# Mutations at the interface between a nanobody and an OmpR family regulator

The target was a DNA-binding response regulator of the OmpR family from Hyphomicrobiales, possibly a single domain of it. The site consisted mostly of loops, together with adjoining strand and helix residues and the C-terminus.

Target sequence: MPNTLQNLNILIVEDEVITAMDVAATVEYAGGTVLGPCNSVQDALDLIEHNTIHAAILDVNLRDGDVWPLLERLRAHGIFVIVYSSAGLPKEMTKRHPGLSFFHKPMPHAVLARALINAF

Starting nanobody: QVQLQESGGGLVQAGGSLRLSCAASGITISSVVGAWYRQTPGKQRERIAIILTDGTTSYVDSVKGRFTISRDDAKNTMYLQMNSLIPEDTAVYYCNLIHYSVYRNEKFWGRGTQVTVSS

Structure prediction before any mutation:
């Protein structure tokens, strides 16, 4: 197996339980360590504060707040971010982050793992 | 134009130490993620150490406690201090810098430096 997620901590922020579990299993199968999965912006902020994070997978459809400040905080700290969502990116976010990794739900789990591996 | 130049490799007896250097030009080392990879013939390149922009470091288990990644921002140079070397550490070592810009992810690789650990 060429590249893996070994020694990488991956934050998963997703409020749909089955999706969160499937994405977490995909990351773990590729050798990564999952932080979370968590279902809220506040839980994600707590994890960021107390853990080393190498990359994150974020859903835009969270109940407790706007994911975009969370995304900007992660990118400012040099953390690779994937947005995985059934909602499209707002034009403002596309303009501010033209190179942002975005994947539209649904998709094969291996696509997310490959994207994480290729970022390193 | 970004350029990375590794140095510090060579032949060393088991139990010995080496320090690898990765001098960077065209990119500010404190603004990027840094990593060291190693590769033995016939195997895939393995990421063994990471340093984040805030200075936080992570290691694979096989080198933890023996290897230290660091950087010197004034010299724009990343280092890998390798202590307690064993023959299994024999490989080509590559430095890697990754810039996650708003426009795209950019990866830069050194040419590699051979480390050979004799018993």
């Amino acid at each position: 197996m060429p590249n893996t997620l070994q020694n990488l901590n991956i934050l998963i922020v997703e409020d749909e339980v089955i999706t969160a579990m499937d994405v977490a299993a995909t990351v773990e199968y590729a050798g990564g360590t999952v932080l979370g999965p968590c279902n809220s912006v506040q839980d994600a902020l707590d994890l960021i504060e107390h853990n080393t994070i190498h990359a994150a997978i974020l859903d835009v459809n969270l109940r407790d707040g706007d994911v975009w400040p969370l995304l900007e905080r992660l990118r400012a700290h040099g953390i690779f971010v994937i947005v995985y969502s059934s909602a499209g990116l707002p034009k403002e976010m596309t303009k501010r982050h033209p190179g942002l990794s975005f994947f539209h739900k649904p998709m094969p789990h291996a696509v997310l793992a490959r994207a994480l591996i290729n970022a390193f | 134009q970004v350029q990375l130049q590794e140095s510090g490799g060579g032949l060393v007896q088991a139990g010995g130490s080496l320090r690898l250097s990765c001098a960077a030009s065209g990119i500010t080392i404190s603004s990027v993620v840094g990593a060291w990879y190693r590769q033995t013939p016939g195997k895939q390149r393995e990421r063994i150490a990471i340093i984040l922009t805030d200075g936080t470091t992570s290691y694979v288990d096989s080198v933890k406690g023996r290897f230290t990644i660091s950087r010197d921002d004034a010299k724009n140079t990343m280092y890998l201090q390798m202590n307690s070397l064993i023959p299994e550490d024999t490989a080509v070592y590559y430095c890697n810098l990754i810039h996650y810009s708003v426009y795209r992810n950019e990866k830069f690789w050194g040419r590699g430096t051979q480390v050979t650990v004799s018993s």

Numbering is sequential along each chain, and all mutations were in the nanobody. Initially, its framework met target Q6, N7, L8 and F120, while CDR2 lay against target T52 and H54. CDR3 reached target R75, G78, F80, H97 to G99 and N118 to F120. All structures and binding outcomes here were computed, and none was measured experimentally. Each mutant was compared with the working design, meaning the best design up to that point.

(1) L52I changed a CDR2 leucine that grazed target T52, I53 and H54, and N105R a CDR3 asparagine resting on target F80. The mutant was expected to be a much weaker binder and was dropped. No reliable pose emerged to show which mutation was responsible.

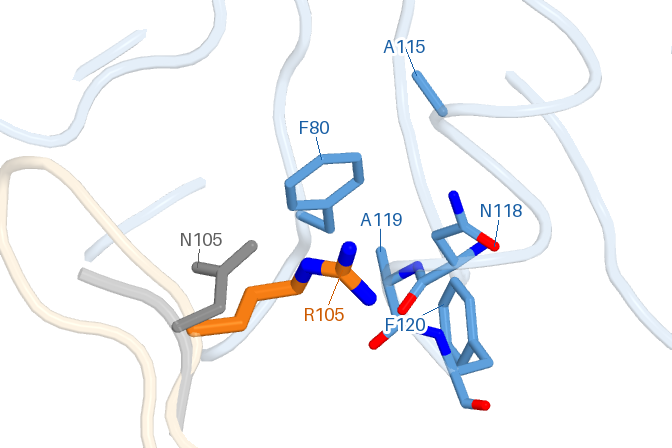
N105R overlaid on the earlier pose near target F80 and A119, with the old side chain gray, the new one orange and target residues blue. The close-ups each come from a single predicted structure, whose polar contacts are dashed; only those that persist from model to model count as bonds in the text.

(2) V33M lengthened a CDR1 residue that scarcely reached target G78. Y100F removed the hydroxyl from a CDR3 ring that lay against target G78, F80 and A119 and hydrogen-bonded to the A119 backbone. Expected to be a stronger binder, this mutant became the working design. Both new side chains met target F120, and F100 stayed against target F80 and A119. The added nonpolar packing probably outweighed the loss of hydrogen bonds from binder positions 100 and 107.

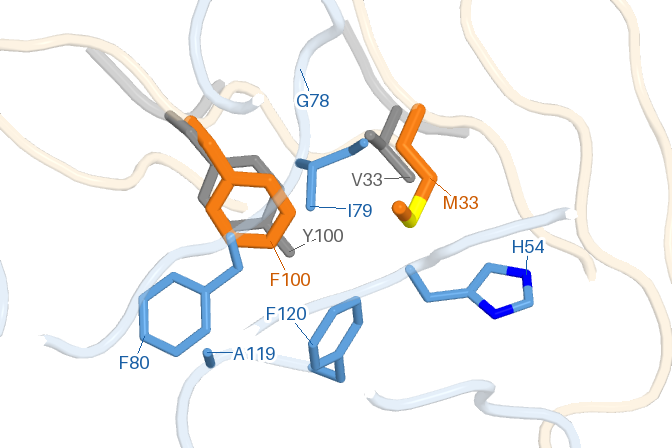
Y100F and V33M with target F80, A119 and F120.

(3) L52F and Y59L altered CDR2 residues lightly touching target T52 to H54 and N7, respectively, while F100K replaced the ring against target F80, A119 and F120. A weaker binder was expected, so none was kept. The pose shifted, with F52 meeting target H54, L59 lacking a steady contact and K100 reaching only target G78. Charged lysine probably suited the nonpolar patch poorly, although binder I50 and S58 also lost contacts.

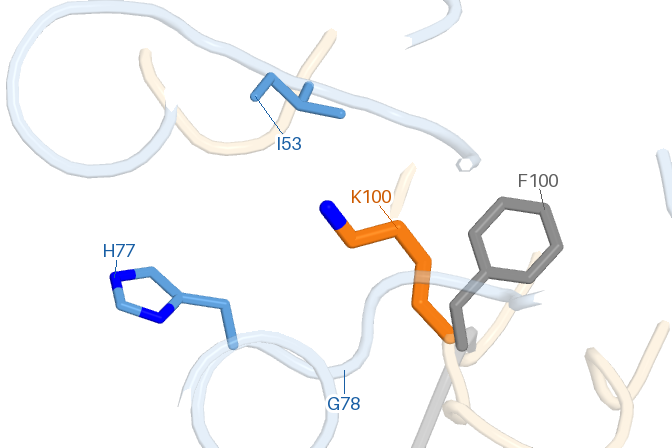
F100K near target H77 and G78, with the old binder overlaid on the new pose.

(4) I98Y, V102H and K107Y put three rings into CDR3. I98 had contacted target F120, V102 had touched target H97 and paired with the G99 backbone, and K107 had bonded to the backbone of target N118. The result was expected to be a much weaker binder and was discarded. It could not be placed confidently, perhaps because the rings crowded the loop.

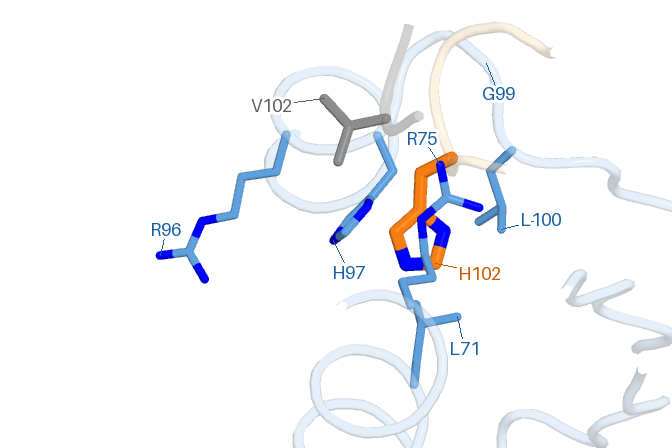
V102H overlaid on the earlier pose near target R75, H97 and G99.

(5) S58D changed a CDR2 serine hydrogen-bonded to target H54, F100L the ring on target F80, A119 and F120, and V102G the valine beside target H97. This combination was set aside, as it was expected to bind much more weakly. No dependable pose was found, but a new charge, reduced packing or a looser loop could have contributed.

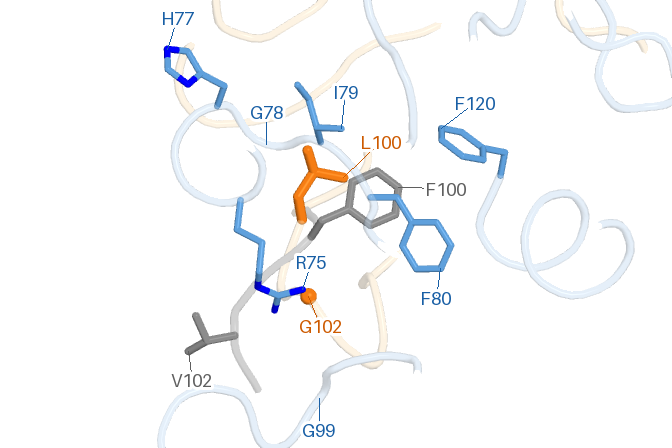
V102G and F100L overlaid on the earlier pose near target F80, G99 and F120.

(6) L52W and S58R enlarged the leucine skirting target T52 to H54 and the serine bonded to target H54, while V102G removed the side chain against target H97. The expectation was a much weaker binder, and the working design stood. The pose was uncertain, so crowding in CDR2 remained only a possible explanation.

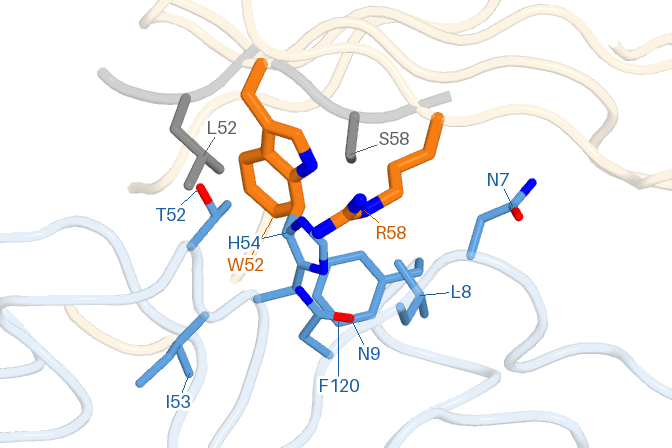
L52W and S58R with target N7, T52 and H54.

(7) F100Y returned the hydroxyl to the ring on target F80, A119 and F120, and S101Y enlarged its neighbour, whose backbone bonded to target R75. The pair was expected to make a much weaker binder and was not retained. No trustworthy pose resulted. Since Y100 had fitted in the starting design, the additional ring at position 101 may have hindered docking.

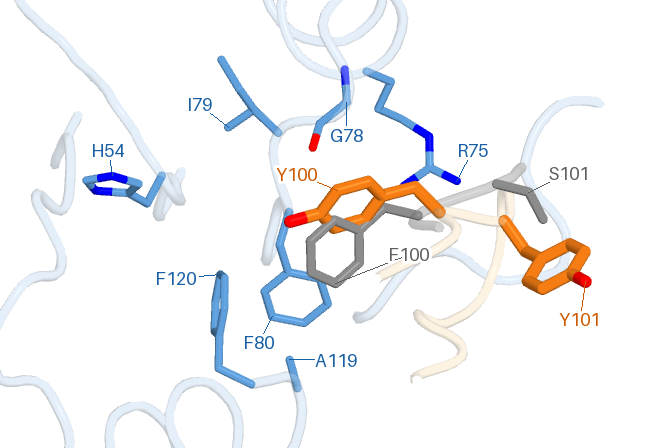
F100Y and S101Y overlaid on the earlier pose near target R75, F80 and A119.

(8) T53I replaced a CDR2 threonine hydrogen-bonded to the backbone of target H77, and I98L reshaped a side chain on target F120. This mutant was expected to be a stronger binder, and both mutations were carried forward. Binder I53 now lay against target H77, L98 stayed on target F120, and F100 additionally reached target G78 and I79. A closer nonpolar fit plausibly compensated for the lost bond.

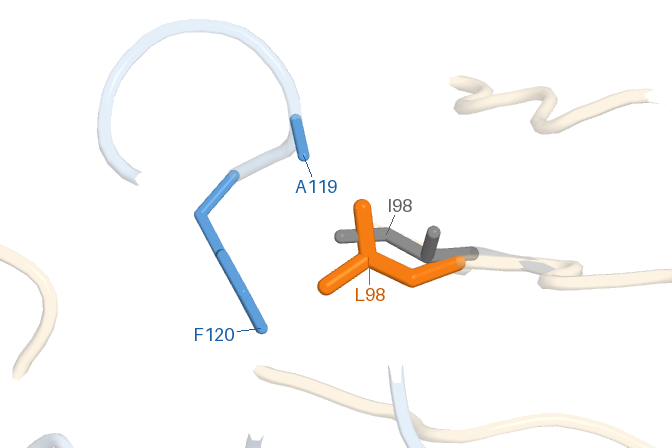
I98L with target A119 and F120.

(9) I50T changed a CDR2 isoleucine against target N7 and H54, Y59T a tyrosine whose backbone bonded to target N7, and Y103Q a CDR3 ring on target P98. Together they were expected to give a weaker binder and were dropped. T50 hydrogen-bonded to target H54, but binder S58 lost its own bond there. T59 had no stable contact and Q103 only brushed target P98 and G99, so the losses probably exceeded the gains.

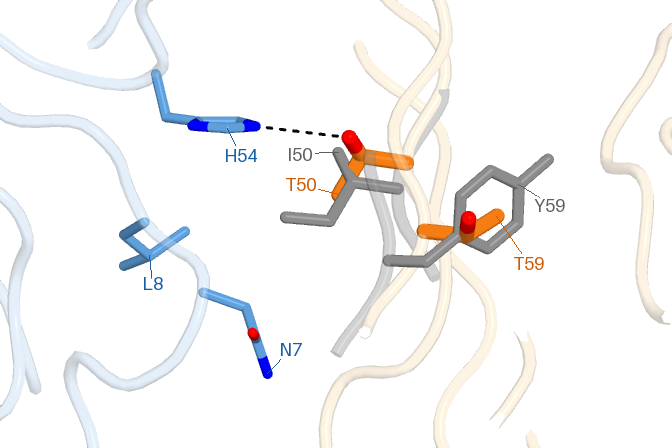
I50T and Y59T with target N7, L8 and H54.

(10) S58T added a methyl group to the serine bonded to target H54, and N105R replaced the asparagine on target F80. A much weaker binder was expected, leaving the working design unchanged. Yet T58 bonded to target N7 and H54, and R105 to the backbones of target N118 and A119. Binder F100 lost contact with target G78 and I79, suggesting that the long arginine disturbed the seating of CDR3.

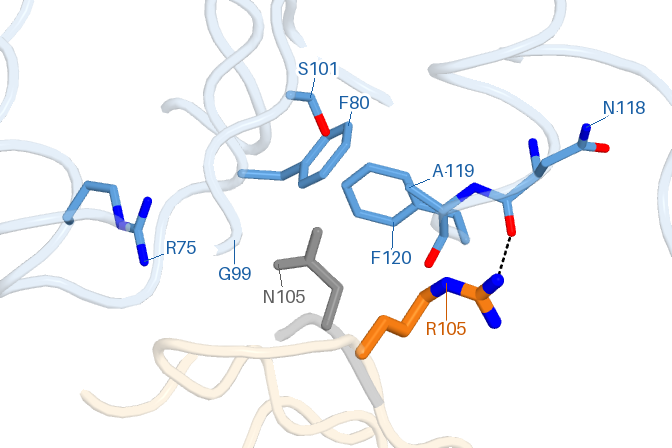
N105R with target F80, N118 and A119.

(11) I50V shortened the residue against target N7 and H54, while L52Y put a ring in place of the leucine now resting on target H54. The mutant, expected to be a much weaker binder, was discarded. Its pose was unresolved, so contacts could not explain the result.

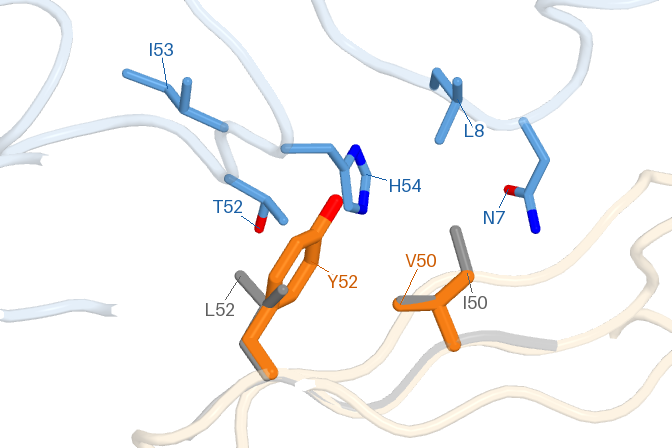
L52Y and I50V overlaid on the earlier pose near target N7, T52 and H54.

(12) L98M altered the leucine on target F120, and F100I the ring spanning target G78, I79, F80, A119 and F120. This pair was expected to bind much more weakly and was not kept. No convincing pose was obtained, but a branched isoleucine may have been unable to cover the same surface as a flat ring.

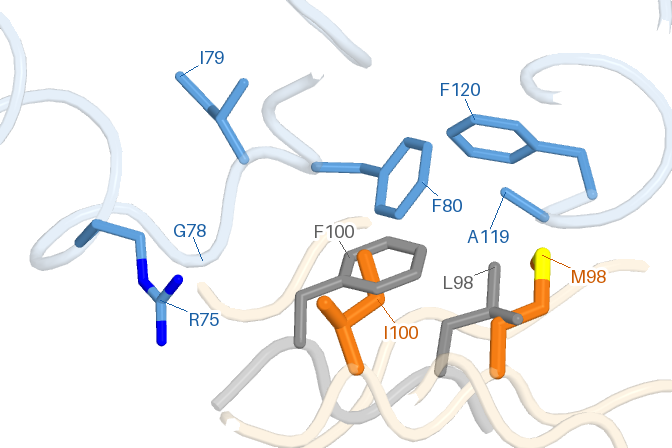
F100I and L98M with target G78, F80 and F120.

(13) L52I and S58Y changed two neighbours of target H54, the first packed against it and the second hydrogen-bonded to it. The expected outcome was a much weaker binder, and neither was adopted. The complex could not be modelled confidently, possibly because tyrosine was too large for the serine's place.

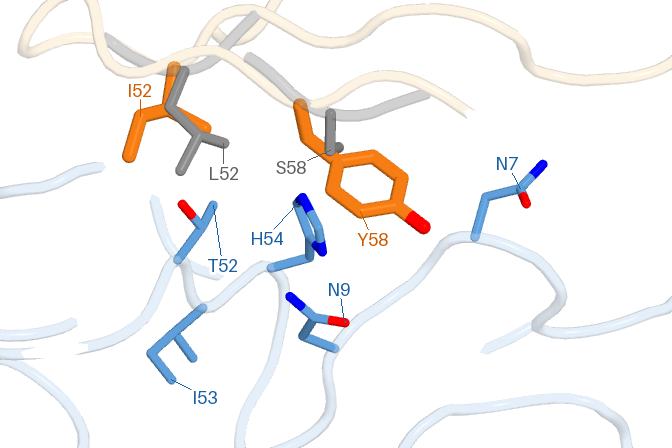
S58Y and L52I with target N7, T52 and H54.

(14) T56S trimmed a CDR2 threonine against target T52, and F100Y added a hydroxyl to the ring covering target G78 to F80, A119 and F120. The mutant was expected to be a much weaker binder and was set aside. S56 hardly reached target T52. Y100 regained its bond to the target A119 backbone but lost target G78, I79 and F120, while binder S58 switched from target H54 to the N7 backbone. The recovered bond apparently could not repay the lost packing.

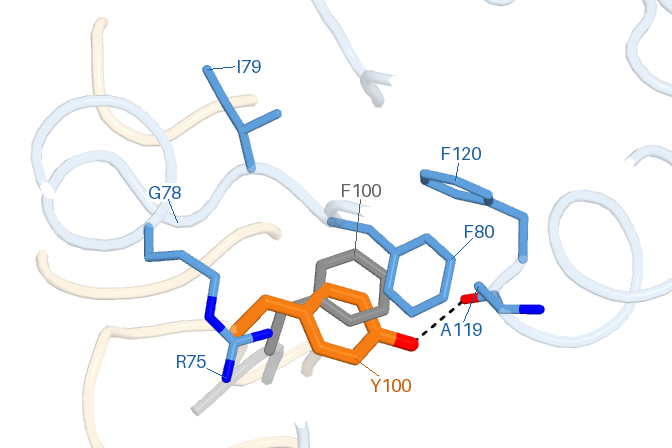
F100Y with target G78, F80, A119 and F120.

(15) S58T modified the serine bonded to target H54, and V102A shortened a residue paired, backbone to backbone, with target G99. A stronger binder was expected, and this became the working design. T58 hydrogen-bonded to target N7 and H54 and fitted against target T52 and H54. A102 kept the backbone pairing and touched target H97. Threonine probably helped by adding packing while retaining a hydroxyl, although the two mutations' effects were not separated.

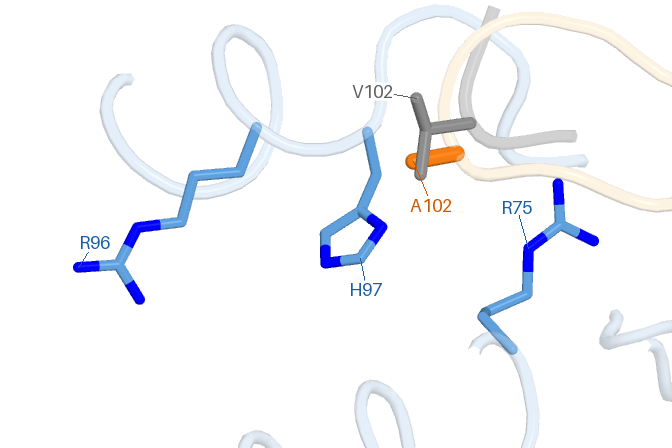
V102A with target R75, R96 and H97.

(16) T58D put a charge where threonine met target N7, T52 and H54, and A102V restored valine beside target H97 and G99. Expected to be a much weaker binder, the mutant was dropped. It had no reliable pose. Valine had been accommodated before, making aspartate the likelier cause, perhaps because its charged side chain could not donate a hydrogen bond.

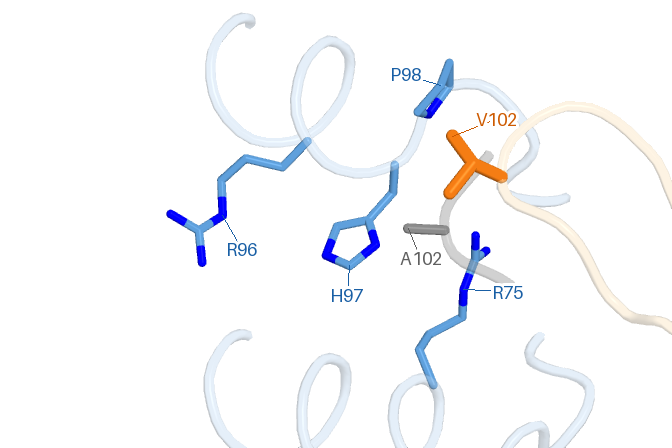
A102V with target R75, H97 and P98.

(17) T58A removed the hydroxyl bonded to target N7 and H54. F100L removed the ring spanning target G78 to F80, A119 and F120, and Y103N the ring on target P98. The three were expected to yield a much weaker binder and were discarded. The pose was uncertain, possibly because three separate contact areas had been reduced at once.

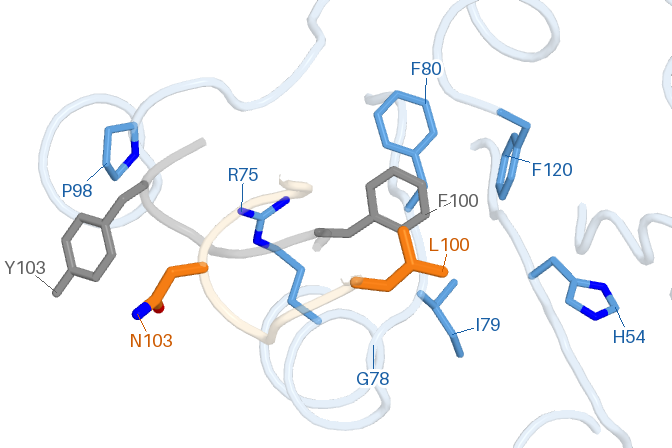
F100L and Y103N with target F80, P98 and F120.

(18) L52Y enlarged the leucine against target T52 and H54, while L98S made the residue on target F120 small and polar. The working design was retained, because this mutant was expected to bind much more weakly. With no secure pose, crowding in CDR2 and lost nonpolar contact in CDR3 were both plausible causes.

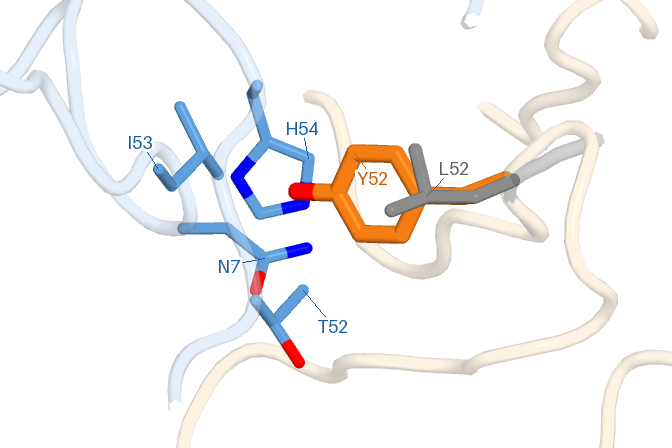
L52Y overlaid on the earlier pose near target T52, I53 and H54.

(19) L52I reshaped the leucine against target T52 and H54, T56G removed a side chain now only grazing target T52, and L98I restored isoleucine beside target F120. The mutant was expected to be a stronger binder and was adopted. Binder I52 rested on target T52, G56 remained marginal and I98 stayed on target F120. Binder R47 gained a backbone bond to target N7 and K107 met target F120, while binder N105 lost two hydrogen bonds. A subtle resettling may have helped, but the contacts gave no clear explanation.

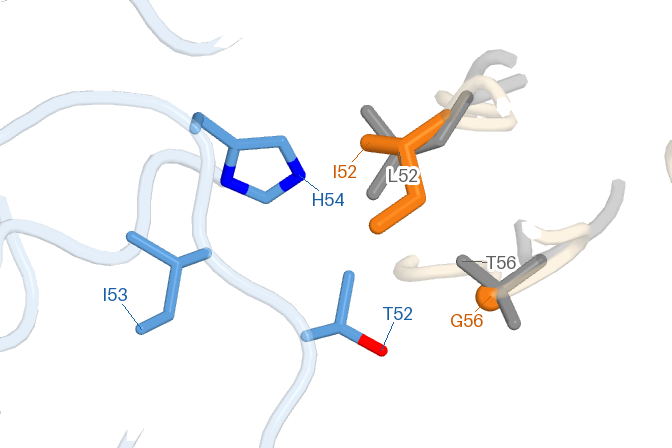
L52I and T56G with target T52, I53 and H54.

Mutant 19 was the best design overall and was expected to be a much stronger binder than the starting nanobody. It carried V33M, L52I, T53I, T56G, S58T, Y100F and V102A, and its interface was predicted with confidence.

Final nanobody: QVQLQESGGGLVQAGGSLRLSCAASGITISSVMGAWYRQTPGKQRERIAIIIIDGGTTYVDSVKGRFTISRDDAKNTMYLQMNSLIPEDTAVYYCNLIHFSAYRNEKFWGRGTQVTVSS

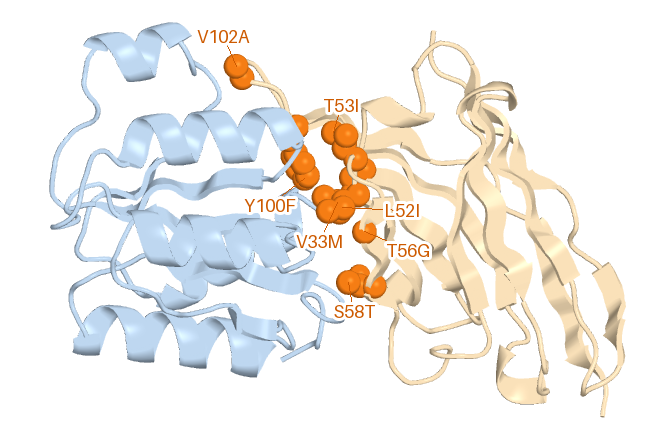
The final complex, with the target pale blue, the binder pale orange and side chains differing from the start as orange spheres.

Overall, the predictions favored nonpolar coverage of target F80, A119 and F120, supplied by phenylalanine at binder position 100, methionine at 33 and isoleucine or leucine at 98. Near target N7, T52 and H54, they favored a small hydroxyl-bearing residue at binder position 58, preferably threonine, with isoleucine at 50 and an aliphatic residue at 52. Binder Y103 on target P98 persisted, as did backbone bonds from binder S101 and A102 and framework contacts from Y37 and R47.

The predictions disfavored mutants with aromatic residues at binder position 52, charged or bulky ones at 58, any replacement of F100, glycine or histidine at 102, or arginine at 105. Because mutations always came in groups, these preferences were inferences, and L52I and S58T each appeared in both favored and disfavored mutants. Additional hydrogen bonds did not improve predicted binding when packing around binder position 100 was lost.